# Editing a nanobody against a DUF6922 protein

The target is a bacterial DUF6922 domain-containing protein.

Target sequence: MEQSDNMVSNFIEKFSPHLFWDTDRSKLDWTKHRSYIVERVLEYGLFSDWQLLRSRLSVTEIAKLAKQFRQLDTKTLAFISAISNTPKEEFRCYNTKQSNQPHWNF

Starting nanobody, numbered sequentially along the chain: QVQLVESGGGLVQPGGSLRLSCAASRSISDYNIMGWYRQAPGKERESVASHLRGRATYYADSVKGRFTISRDNAKNTVYLQMNSLKPEDTAVYYCTTQEFLAEDASWGQGTQVTVSS

Structure prediction before any mutation:
Amino acid sequence: MEQSDNMVSNFIEKFSPHLFWDTDRSKLDWTKHRSYIVERVLEYGLFSDWQLLRSRLSVTEIAKLAKQFRQLDTKTLAFISAISNTPKEEFRCYNTKQSNQPHWNF
Amino acid sequence: QVQLVESGGGLVQPGGSLRLSCAASRSISDYNIMGWYRQAPGKERESVASHLRGRATYYADSVKGRFTISRDNAKNTVYLQMNSLKPEDTAVYYCTTQEFLAEDASWGQGTQVTVSS
């Protein structure tokens, strides 16, 4: 017997459908597309999508993947940095400089 | 705390059109997901359409090609243009906004859409 259960496909379908607006969810595989799914949850996810990630991945595992992302929202970076106890400087996206000095005249 | 007010619902015949509006009490960050959900009597609330960062949009398969979501930042308003309406589109339509790291979601009170001959 080689009929397989589609439990992995069922798990992917629990995520908010708006995460995958540009692809067919039935073609997503948790093992092959893990980093992509994590990035989409961190970019566009609801809190419930985060809870789903946490059901399969530790905070440490999520942070390890997130370190390689080129861009993350500032609030998301602060969140993952804090809960994983990982300095923001270890994340690739942190090295994007967006700061300006205040302008004032004395 | 943002307040959302839906309008534009009503009674319409099959094949008709309605445009729903959702006005926000203040400016909403482009990073917030703004969306429309609906709930028919005796059914669970379902996502209908979402406006995502970068003007990406999501539509449920049941409404794709018939409904269009759009956002007017100058008016702090999101719209749902509903064309070719069917009786199965009958529901209370809710506007929502949600930010990833905050647990609070803002919901409107809903606007009734009834598609009936």

All structures and outcomes here are computed, not measured, with each effect coming from a comparison of predicted interfaces.

## Round 1: I33R

Does I33R help binding, hinder it, or neither? The prediction is that it hinders. In the parent sequence (the best design so far), I33 in CDR1 rests against the target's H18. With arginine, the binder has no reliable placement, perhaps because a long, charged side chain fits poorly against that ring.

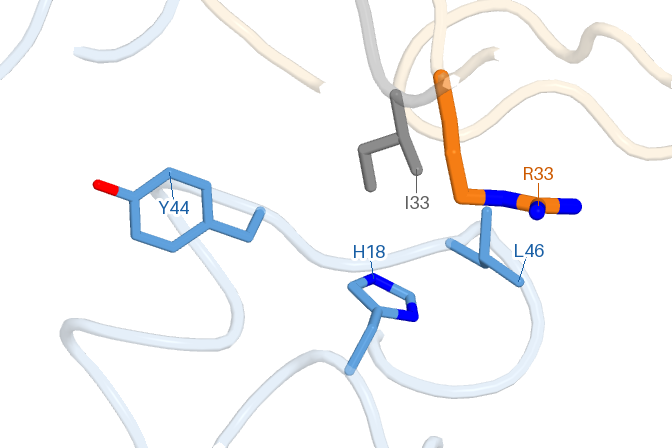
I33R is shown near H18, Y44 and L46, with the old side chain gray, the new one orange and target residues blue. In every panel, a dashed line is a polar contact in that particular model; some don't hold up in repeat predictions, and the text doesn't count them.

## Round 2: Y58D

What would you expect from Y58D? Weaker binding is predicted. Y58 in CDR2 lies against the target's P17, H18 and W21, and the variant finds no convincing pose. A small, charged aspartate probably cannot cover those rings as tyrosine does.

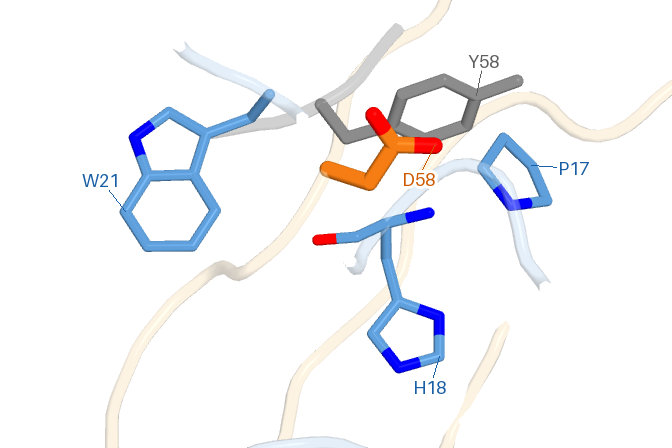
Y58D is shown with target P17, H18 and W21.

## Round 3: Y31H and L101E

How do Y31H and L101E together fare against the parent sequence? They fare worse in the prediction. Y31 in CDR1 touches the target's D73, and L101 in CDR3 leans on its F79. After the edits, the docking is uncertain. A charge beside F79 could be costly, but the two effects cannot be separated.

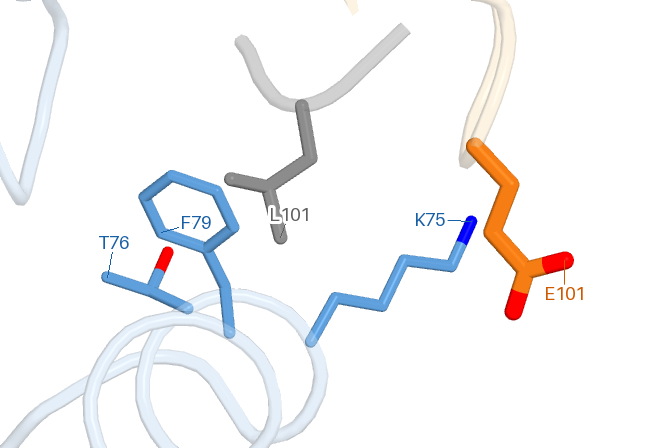
L101E is laid onto the parent's pose near target K75, T76 and F79.

## Round 4: R53V

What's the verdict on R53V? It is a predicted hindrance. R53 in CDR2 forms a salt bridge with the target's E43 and lies against Y44. Valine has neither the charge nor the reach, which may be why no clear binding mode emerges.

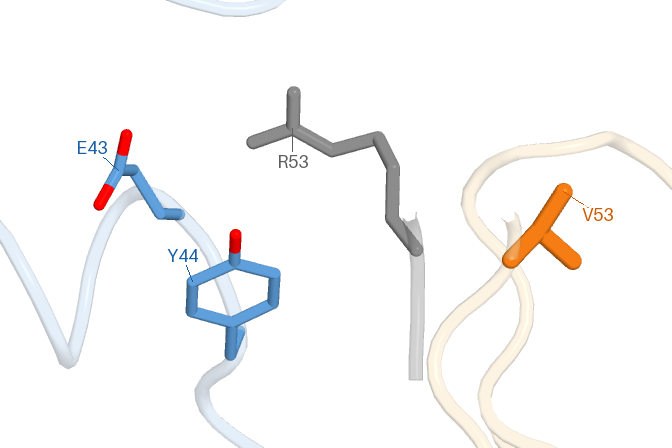
R53V is laid onto the parent's pose near target E43 and Y44.

## Round 5: I33D

What should happen with I33D? Expect weaker binding. The contact between I33 and the target's H18 again gives way to an unsettled complex. With both charges faring poorly, this position seems to prefer a nonpolar side chain.

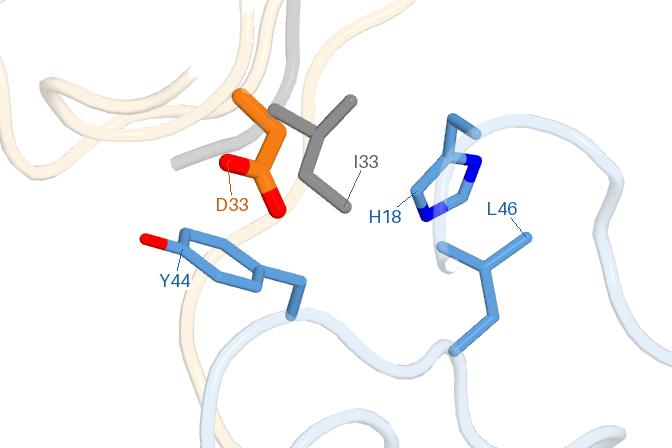
I33D is laid onto the parent's pose near target H18, Y44 and L46.

## Round 6: Y58F and L101D

How does a variant with Y58F and L101D compare? Its predicted binding is worse, with no dependable pose. Phenylalanine keeps the ring that meets the target's P17, H18 and W21, while aspartate replaces the greasy leucine beside F79. The charge is the likelier culprit, though the lost hydroxyl could also matter.

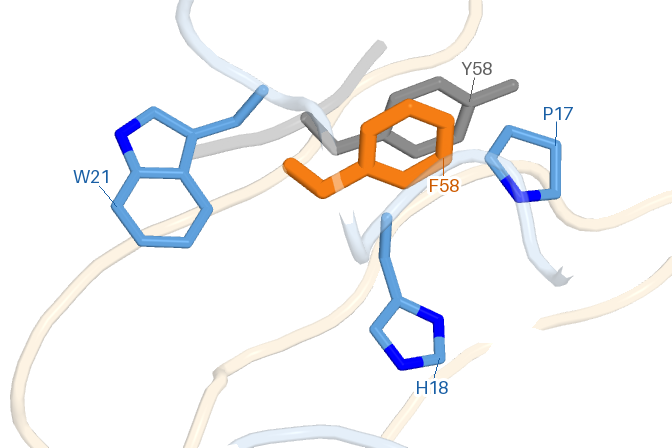
Y58F is shown with target P17, H18 and W21.

## Round 7: L52F

Is L52F a help, a hindrance, or neither? It is modelled as a hindrance. L52 in CDR2 nestles against the target's H18 and W21, but the variant cannot be placed with confidence. Phenylalanine is also hydrophobic, so its bulk or flat shape may be the problem.

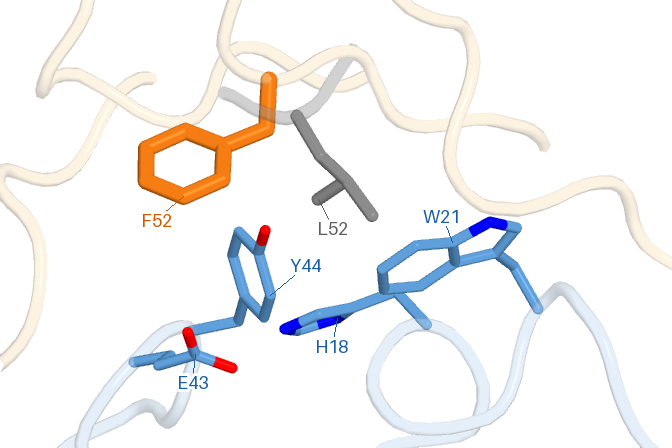
L52F is laid onto the parent's pose near target H18, W21, E43 and Y44.

## Round 8: R53V and Y58R

What would you expect from combining R53V and Y58R? Binding is expected to weaken, and the pose is unresolved. The binder gives up its salt bridge to the target's E43 and its ring against P17, H18 and W21. R53V already fares worse alone, so this says little about arginine at 58.

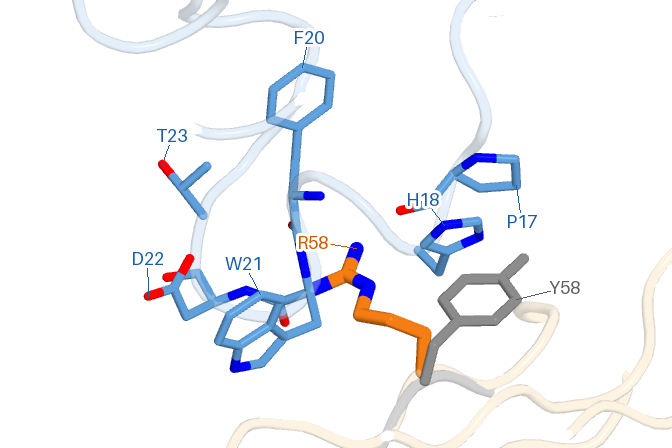
Y58R is laid onto the parent's pose near target P17, H18, F20, W21, D22 and T23.

## Round 9: R53L

How does R53L measure up? It is predicted to fare worse, without a trustworthy pose. Leucine reaches farther than valine and could in principle lie against the target's Y44, but it cannot pair with E43.

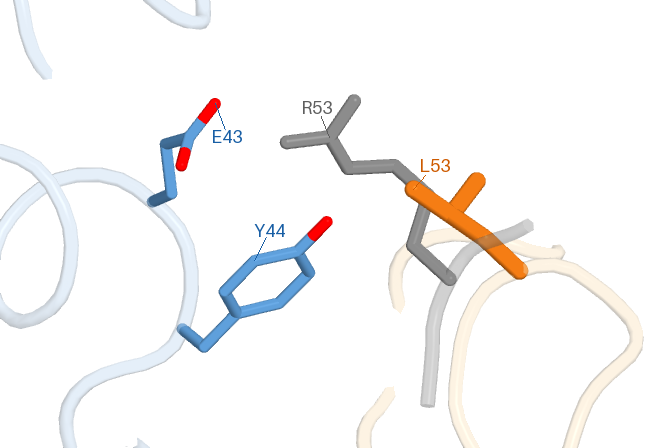
R53L is laid onto the parent's pose near target E43 and Y44.

## Round 10: R53I

Does R53I help or hurt? It hurts predicted binding, again leaving the placement in doubt. Valine, leucine and isoleucine all fall short, suggesting that the target's E43 and Y44 call for arginine's length or polar tip.

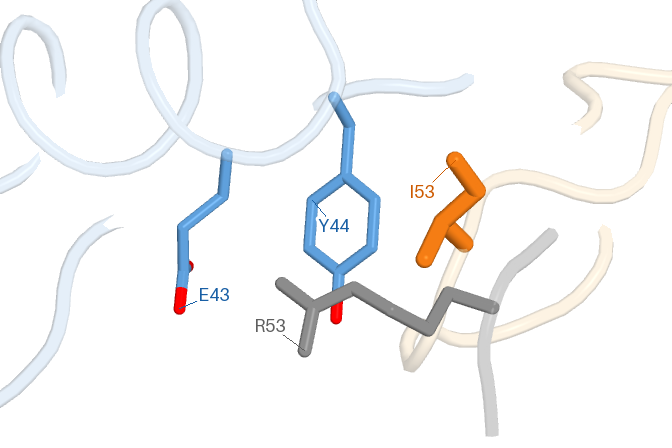
R53I is laid onto the parent's pose near target E43 and Y44.

## Round 11: I33V and L101F

What should I33V and L101F do together? Expect much stronger binding, so both edits enter the parent sequence. The pose shifts. V33 keeps the target's H18 and adds Y44. Where L101 meets only F79, F101 also reaches L42, G45, W50 and T76, and its backbone hydrogen-bonds to that of F47.

The binder's S47 and S50 now touch the target's P17 and H18, respectively. R53 trades its E43 salt bridge and Y44 packing for a backbone hydrogen bond with Y44, and the binder's E99 loses its salt bridge to K75. A larger ring filling a hydrophobic patch is a plausible explanation, but neither edit is tested alone.

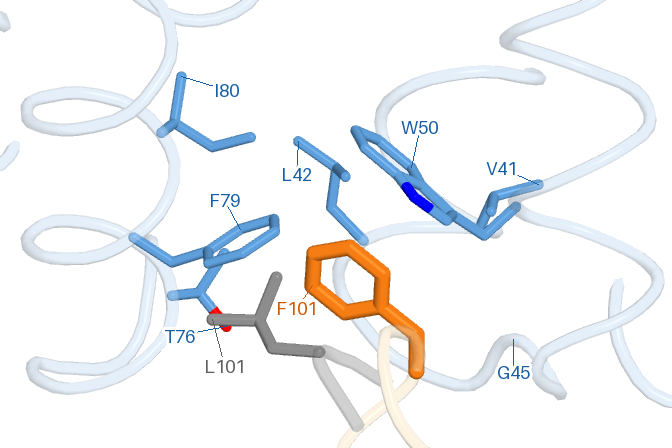
L101F is shown, with the old binder laid onto the new pose, among target V41, L42, G45, W50, T76, F79 and I80.

## Round 12: Q98N

How does Q98N fare against the new parent sequence? It comes out worse in the prediction. Q98 in CDR3 hydrogen-bonds to the target's G45 backbone and rests on L46. Asparagine, a carbon shorter, only grazes that stretch, so reach probably matters. The pose also moves: the binder's F100 gains the target's L42 and W50, while its A56 loses W21.

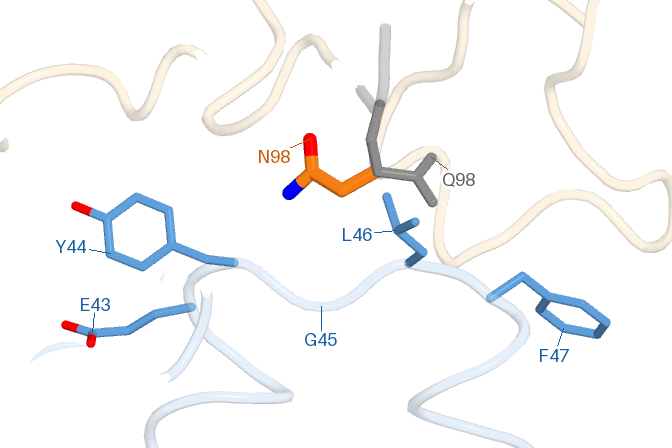
Q98N is shown with target E43, Y44, G45, L46 and F47.

## Round 13: I28L

What's your verdict on I28L? It is a computed hindrance. Neither side chain at this CDR1 position keeps steady contact with the target, and the binder's N32 even gains a hydrogen bond to the target's E43 backbone. The contacts don't explain this result.

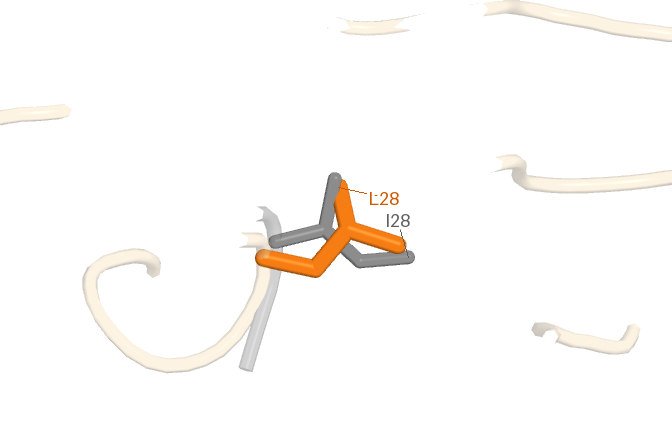
I28L is shown with no target residue close enough to draw.

## Round 14: R55G

What would you expect from R55G? Stronger binding is predicted, and the edit is kept. R55 in CDR2 touches the target's W21 and Y44 and forms a salt bridge with E43, but it also sits near the positively charged R40. Glycine makes no lasting contact. Elsewhere, the binder's Q98 gains a hydrogen bond to the target's F47 backbone, and V33 loses Y44. Relief from repulsion, or a more flexible loop, may outweigh the lost contacts.

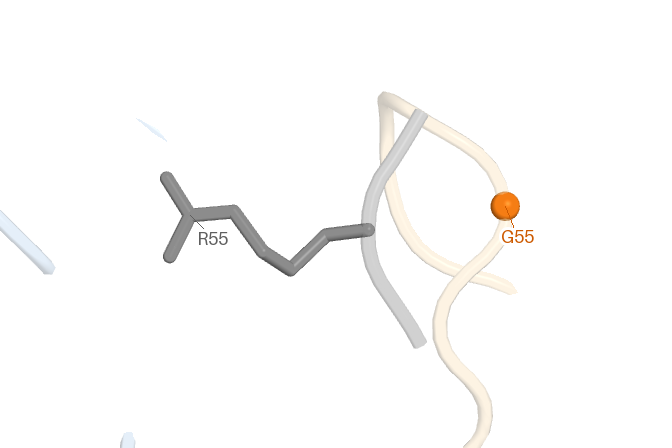
R55G is shown, with the old binder laid onto the new pose and no target residue close enough to draw.

## Round 15: F100S

How does F100S compare with the parent sequence? It fares far worse in the prediction. F100 in CDR3 now lies across the target's K75, T76 and F79, whereas serine holds no steady contact. The salt bridge from the binder's E103 to K75 disappears too. The ring likely anchors this part of the loop.

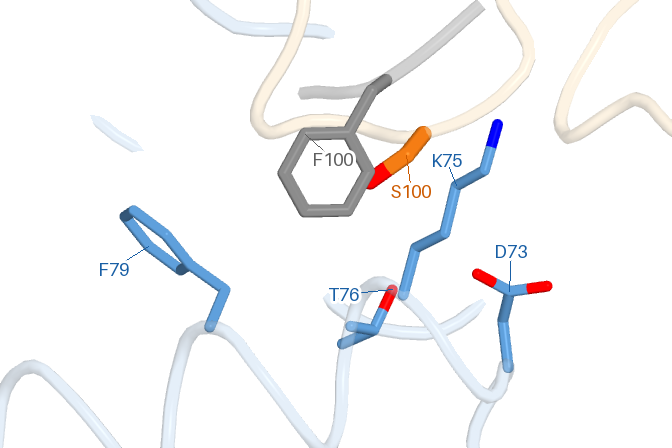
F100S is shown with target D73, K75, T76 and F79.

## Round 16: A56G

Is A56G a help, a hindrance, or neither? It is a large predicted hindrance. The methyl group of A56 in CDR2 presses on the target's W21, which glycine hardly reaches. The binder also loses contacts from S47 to P17, Q98 to the F47 backbone, and E103 to K75. Losing the methyl, and adding flexibility beside G54 and G55, may loosen the whole fit.

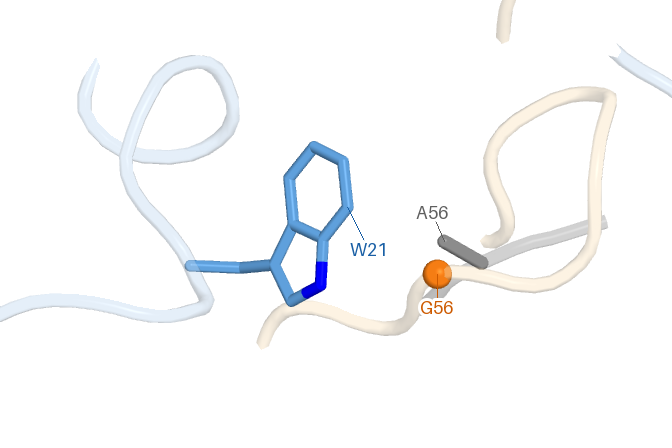
A56G is shown with target W21.

## Round 17: D104N

What should happen with D104N? Expect stronger binding, so the edit is kept. This CDR3 position only brushes the target's F47, before and after. The edit removes a negative charge at the rim of the interface, but the contacts don't account for the gain.

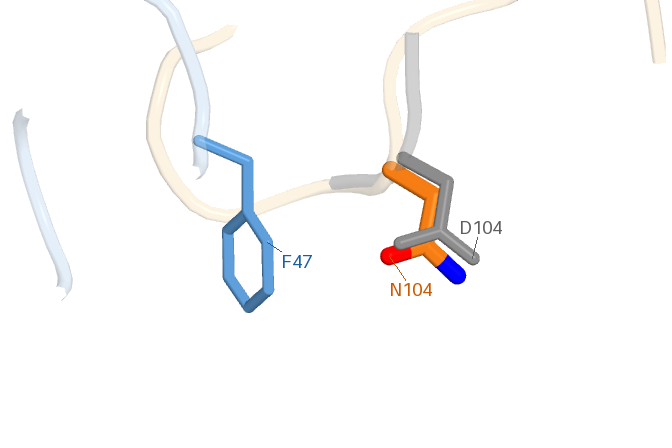
D104N is shown with target F47.

## The best design

The best design carries I33V, R55G, L101F and D104N. Its interface is confidently modelled, and it is predicted to bind far better than the starting nanobody.

Final sequence: QVQLVESGGGLVQPGGSLRLSCAASRSISDYNVMGWYRQAPGKERESVASHLRGGATYYADSVKGRFTISRDNAKNTVYLQMNSLKPEDTAVYYCTTQEFFAENASWGQGTQVTVSS

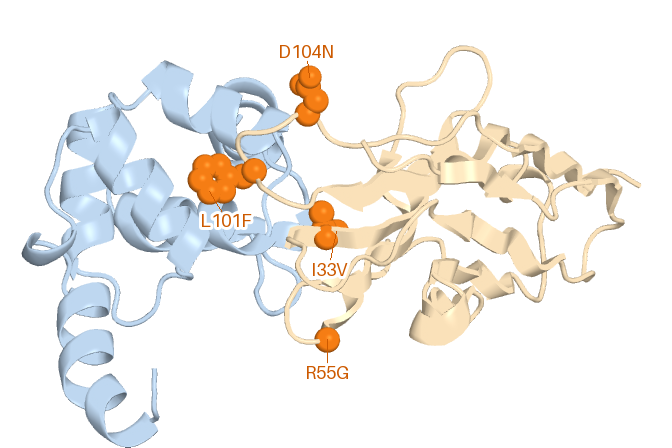
The final complex shows the target in pale blue, the binder in pale orange and the changed side chains as orange spheres.

## What this target wants

The predictions favor nonpolar cover for two patches. On the target's L42, W50, T76 and F79, they favor the aromatic CDR3 pair F100 and F101, although F101 arrives together with V33. Around the target's P17, H18 and W21, they favor a closely fitted set: valine at 33, leucine at 52, alanine's methyl at 56 and a ring at 58.

Between the patches, the favored design hydrogen-bonds to the target's backbone, with R53 reaching E43, N32 reaching G45 and Q98 reaching F47. The binder's E103 adds a salt bridge to K75. Glycine is preferred over arginine at 55, and asparagine over aspartate at 104.

The predictions argue against charges at 33, aspartate at 58, phenylalanine at 52, leucine at 28, aliphatic replacements at 53, and shorter side chains at 56, 98 or 100. Acidic residues at 101 also look unfavorable, though they appear only in paired edits.